The starting design was an 80-residue helical minibinder that lay with its second and third helices, and the loop between them, against a short helix of the target, a GIY-YIG domain-containing protein from an Acidobacteriota bacterium.

Target sequence: MLNEIKSHNYTWSRSWIKFKAPNAEGVYSILDKEGKVIHIGKGNIRQRLLNHWNRENFTDEAIWDHGPAAFCFELTDRPADREAELIRELKPICRPPSHSKFPKFW

Starting binder: NQELENETPAQRALRRRYMPIIRKLLKKGDAAVIRFTKAIAIATEDDESIEVHIALRAMDNVEDEKEARAKKGGSAAAAQ

Predicted structure:
Amino acid sequence: MLNEIKSHNYTWSRSWIKFKAPNAEGVYSILDKEGKVIHIGKGNIRQRLLNHWNRENFTDEAIWDHGPAAFCFELTDRPADREAELIRELKPICRPPSHSKFPKFW
Amino acid sequence: NQELENETPAQRALRRRYMPIIRKLLKKGDAAVIRFTKAIAIATEDDESIEVHIALRAMDNVEDEKEARAKKGGSAAAAQ
């Protein structure tokens, strides 16, 4: 199941997330209408995407401000490593905030 | 629910056939519509068929209306 995160984009809607997002561990991305990657994350794909939809995370307003239009996902047994690979490769507009509570002194 | 762009007569017939069923399932809840939609995807061998789009759009419309009413009601309460 290598690199399936690019194989198909689903409409960013609550119903499409409930219908297609697996209730399973993996990585996921949220994209704008031009296909630009807004956010990449990991965890239970369905639960995480629904949390973002419902603005349950502090940084979700930033995601919504960039106009999400699609999502995709990839099942993986190594979500942390895969997330890091995808963030390096795709450089999402919105970075995960938990590791940057203190910006590097500048 | 609006007609799809460039909807064929066959697609319109499918929409008209499924909407009454979908409306009944929506009264039972989202899980019922999702189960029905998954059955459609299996039967059509296409999880992005017009039938799937019809069902999911109907769910989204209901949720959009709920959110709009909650926001309008919350705004009215805050204004007082």

The binder's I34, T37, K38, V52 and L56 gathered around the target's F19, while D30 and D47 formed salt bridges with the target's K18 and K20. All structures and binding effects here were computed, not measured at the bench. Mutations were always in the binder, and each round was built on and compared with the leading design at that point, the reference.

Round 1 changed I to Y at position 34, K to V at 38 and L to Y at 56. All three had touched the target's F19, with I34 also reaching K18 and L56 reaching S15 and W16. The variant was far less likely to bind, by the model, and could not be placed reliably. The tyrosines may have overcrowded F19.

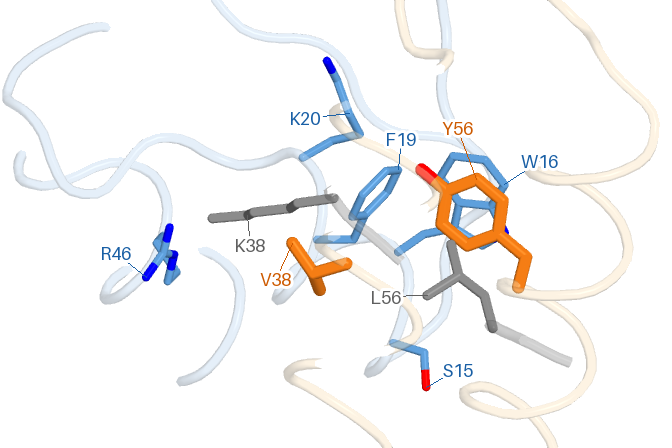
L56Y and K38V overlaid on the earlier pose near target S15, W16, F19, K20 and R46, with old side chains gray, new ones orange and target residues blue. Here and below, any dashes link polar atoms that lie close in one sampled model; only those that persist from model to model count as bonds in the text.

Round 2 tried T to S at position 37, E to Q at 48 and L to F at 56. T37 had leaned on the target's F19, and E48 had hydrogen-bonded to its H8. This scored below the reference. F56 kept leucine's partners and Q48 lay against target Y10 and W16, but S37 let go of F19, and the H8 hydrogen bond and D30's bridge to K18 disappeared. The second helix had probably loosened.

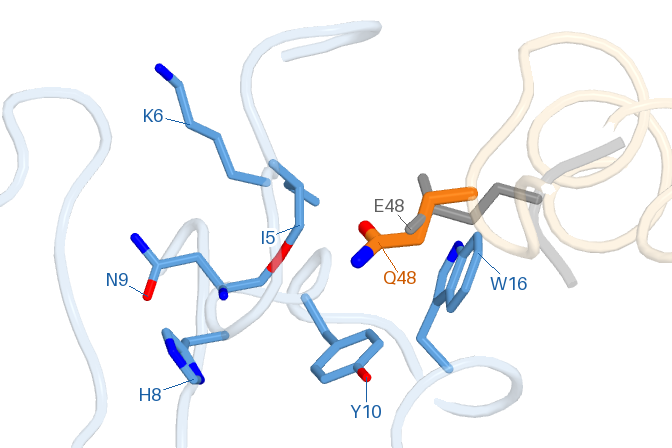
E48Q beside target H8, Y10 and W16.

Round 3 made one mutation, K to R at position 38, where lysine had touched the target's F19 close to the like-charged R46. It was predicted to improve binding and became the reference. Arginine only grazed F19 and no longer sat close to R46, while the binder's D30 settled against target K18. Reduced repulsion may have contributed.

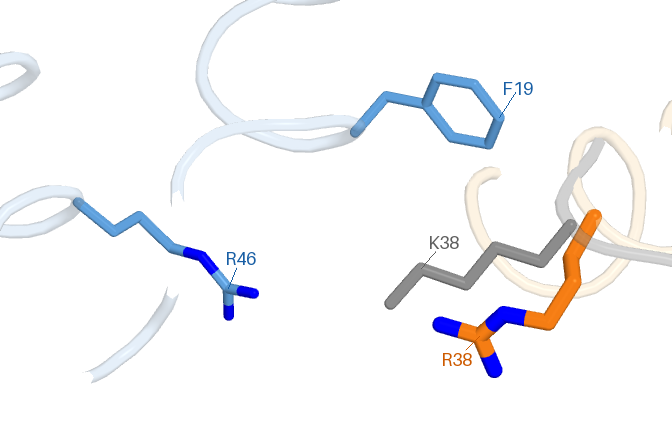
K38R with target F19 and R46.

In round 4, H went to Q at position 53, E to L at 63 and A to L at 77. H53 had rested on the target's W16 and E63 on its R14, while A77 was free. Predicted binding diminished sharply, leaving no dependable arrangement. Losing a ring beside W16 was one possible cause.

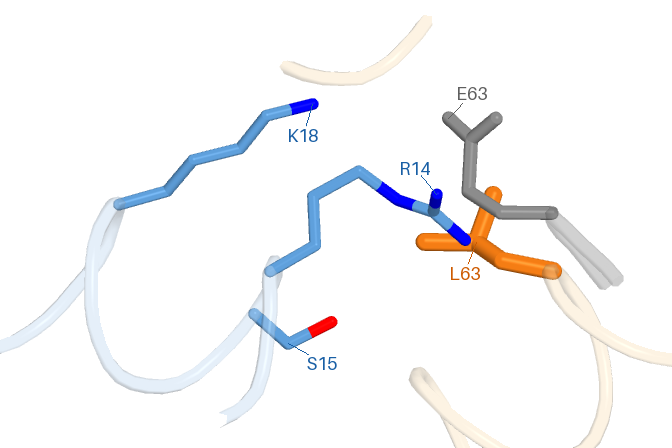
E63L near target R14, S15 and K18.

Round 5 combined I to V at position 34, R back to K at 38 and E to D at 63, residues that had met the target's K18 and F19, F19 alone, and R14, respectively. It scored far below the reference. D63 bridged to R14 and K18, and K38 touched F19, but the shorter V34 no longer reached that ring. Thinner packing and the undoing of round 3 may have outweighed the new charge pairs.

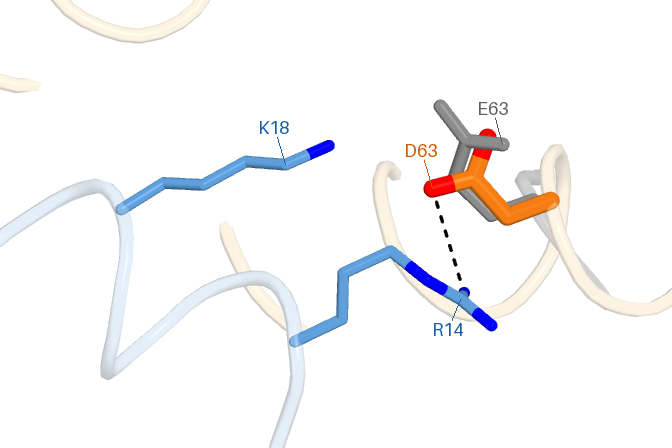
E63D with target R14 and K18.

Round 6 changed M to F at position 59, beside the target's S15. Predicted binding was essentially unchanged, and methionine stayed. The ring additionally reached target K18, so there seemed to be room here but little to gain.

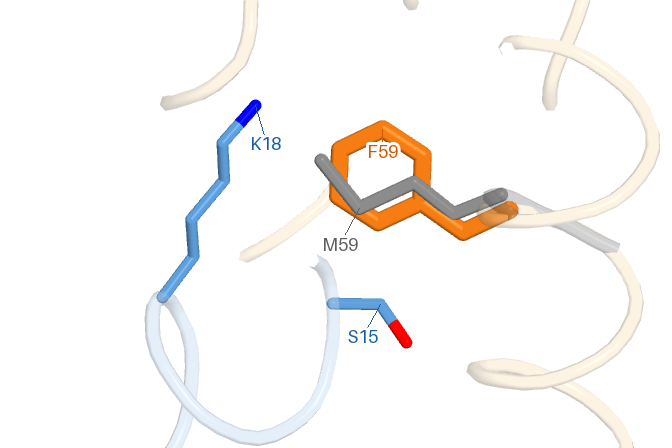
M59F next to target S15 and K18.

Round 7 brought E to K at position 3, L to I at 56 and E to K at 67. E3 had been clear of the target, whereas in the reference L56 also made a backbone hydrogen bond to target S15 and E67 paired with R14. The set was predicted to impair binding severely. I56 kept the packing without that bond, K67 merely brushed the target's W53, and both position 67 and the binder's D64 lost their bridges to R14. The charge reversal plausibly disrupted this acidic patch.

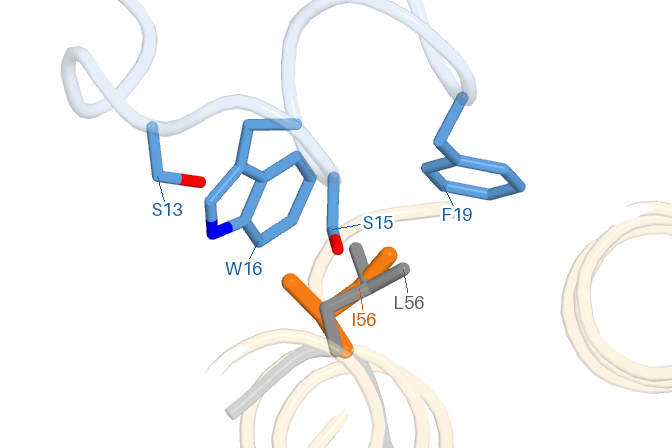
L56I among target S13, S15, W16 and F19.

Round 8 changed E to Q at position 48, L to T at 56 and D to L at 60. E48 had contacted the target's H8 and Y10, L56 had occupied the center, and D60 had hydrogen-bonded to target S13 and S15. By the model, binding became much less likely, and no convincing complex emerged. Leucine cannot replace aspartate's hydrogen bonds, and threonine probably underfilled the center.

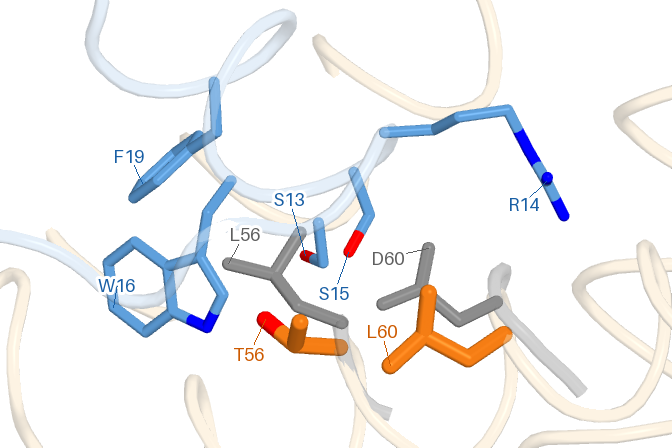
L56T and D60L overlaid on the earlier pose, with target S13, R14, S15, W16 and F19.

Round 9 tried A to R at position 13, E to D at 67 and S to T at 75. Only E67 had engaged the target, through R14. The variant scored above the reference and replaced it. D67 kept the salt bridge and the other two stayed off the interface, so the contacts left the gain unexplained.

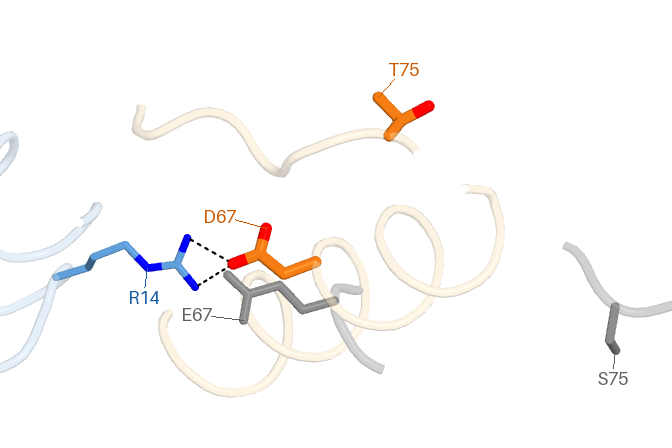
E67D and S75T, with target R14.

Round 10 changed D to P at position 47, M to W at 59 and D back to E at 67. D47 had touched the target's F19 and bridged to K20, M59 had met S15, and D67 had paired with R14. Predicted binding diminished. W59 added contact with target K18 and E67 held R14, but proline only skimmed the target, and the lost K20 bridge was a likely cost.

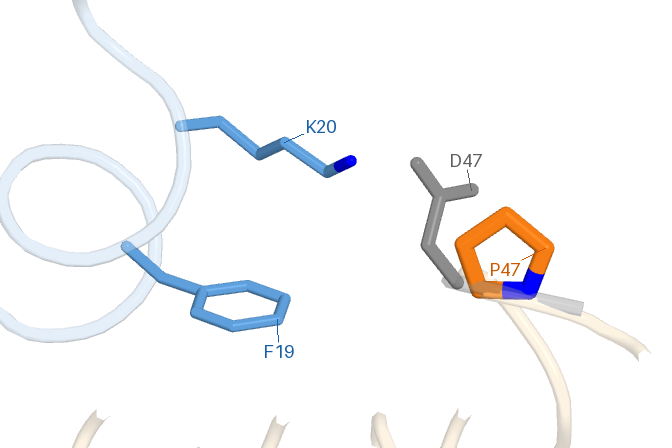
D47P beside target F19 and K20.

In round 11, N went to I at position 1, R to Y at 57 and M to Q at 59. N1 had been free, R57 had grazed the target's S15, and M59 had lain against it. The result scored far below the reference, with its placement uncertain. Such modest original contacts did not explain so large a fall.

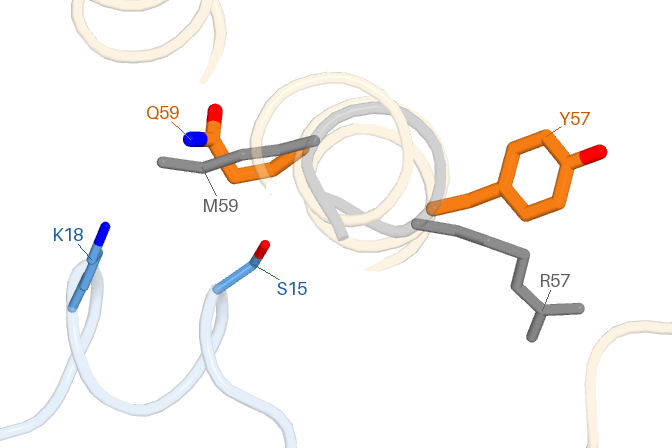
M59Q and R57Y near target S15 and K18.

Round 12 combined T to V at position 37, E to L at 63 and K to R at 72. T37 had touched the target's F19, E63 now lay along R14 and bridged to K18, and K72 made no lasting contact. Together they were predicted to boost binding, and all three were carried forward. V37 stayed on F19, L63 stayed on R14 without the bridge, and the binder's D47 nestled against target K20. More nonpolar packing may have helped, though no mutation was isolated. L63 was evidently tolerable here, despite its part in round 4.

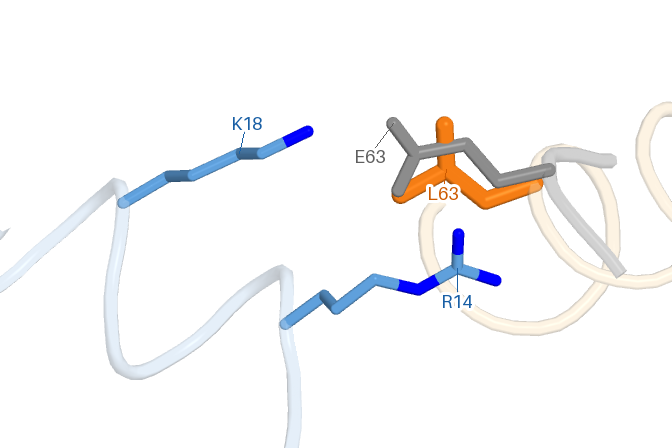
E63L with target R14 and K18.

Round 13 changed D to E at position 47, the partner of the target's F19 and K20. It scored level with the reference, which kept aspartate. Glutamate made the same contacts, suggesting that either length of acid served.

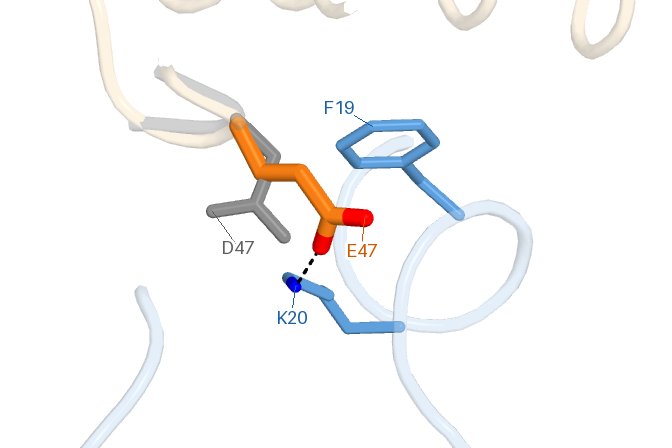
D47E with target F19 and K20.

Round 14 changed only L to R at position 56, amid the target's S15, W16 and F19. This was predicted to impair binding drastically, and the binder found no reliable seat. A long, charged side chain presumably could not be buried against those aromatic rings.

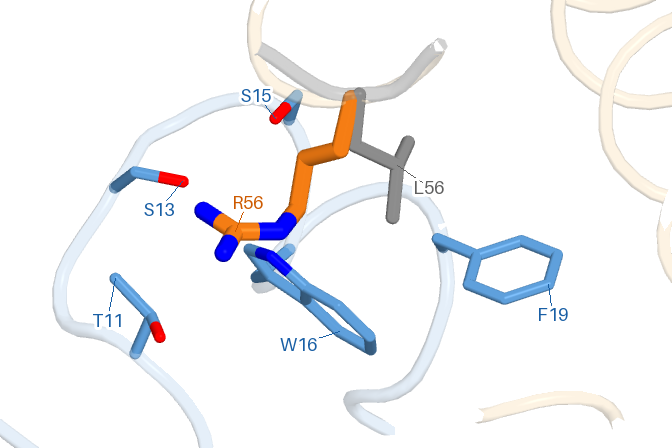
L56R overlaid on the earlier pose, near target S15, W16 and F19.

Round 15 tried D to N at position 47, L to M at 56 and D to N at 60, altering the partner of the target's K20, the central leucine and the partner of its S13 and S15. The variant was much less likely to bind, by the model, and its position was unresolved. Despite the similar sizes, removing two negative charges opposite a basic helix while reshaping the center was probably too much.

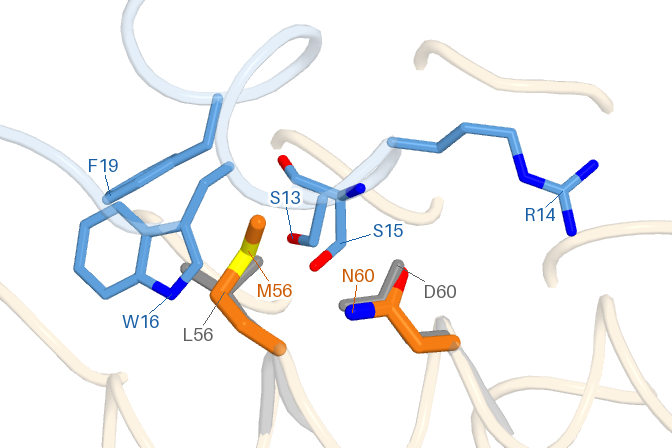
D60N and L56M overlaid on the earlier pose, with target S13, R14, S15, W16 and F19.

Round 16 changed D to N at position 47, H to F at 53 and D to N at 67, which had engaged the target's K20, W16 and R14, respectively. It scored far below the reference. F53 still met W16, but both asparagines made only glancing contact, pointing to the lost salt bridges as the likely cause.

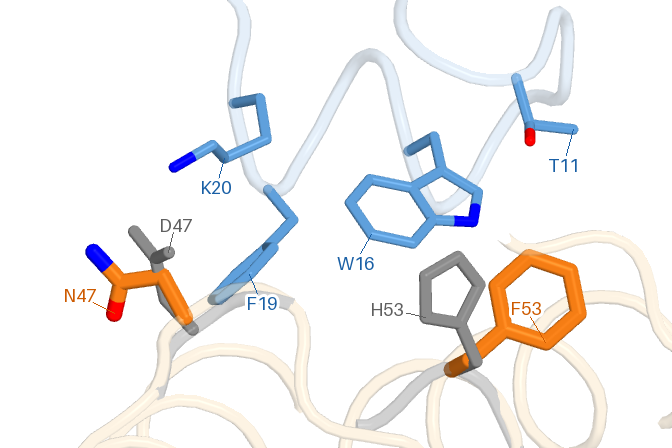
D47N and H53F near target T11, W16, F19 and K20.

The best design was therefore that of round 12, carrying the mutations from rounds 3, 9 and 12. It scored far above the start, with a confidently predicted interface.

Final binder: NQELENETPAQRRLRRRYMPIIRKLLKKGDAAVIRFVRAIAIATEDDESIEVHIALRAMDNVLDEKDARAKRGGTAAAAQ

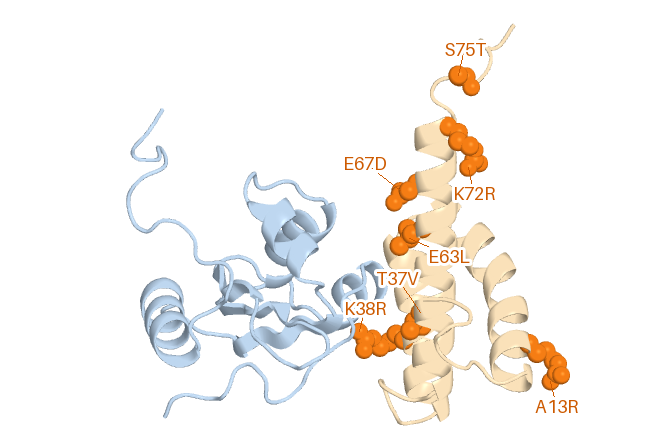
The final complex, with the target pale blue, the binder pale orange and side chains that differ from the start as orange spheres.

For this target, the predictions favor a compact nonpolar center flanked by acids. The binder's L56 belongs against the target's S15, W16 and F19: every variant replacing it fared worse, although only arginine was tested alone. Binder I34, V37 and V52 complete the surround of F19, with arginine preferred to lysine at 38. H53 covers the target's W16, L63 lies along its R14, and position 59 accepts methionine or phenylalanine.

Around that center, the predictions favor acids at binder position 30 for the target's K18, at 47 for K20, and at 64 and 67 for R14, with D60 hydrogen-bonding to S13 and S15. They argue against putting a charge at 56, shrinking the side chains around F19, or neutralizing or reversing the acids at 47, 60 and 67, though the last two cautions rest on mutations made in combination.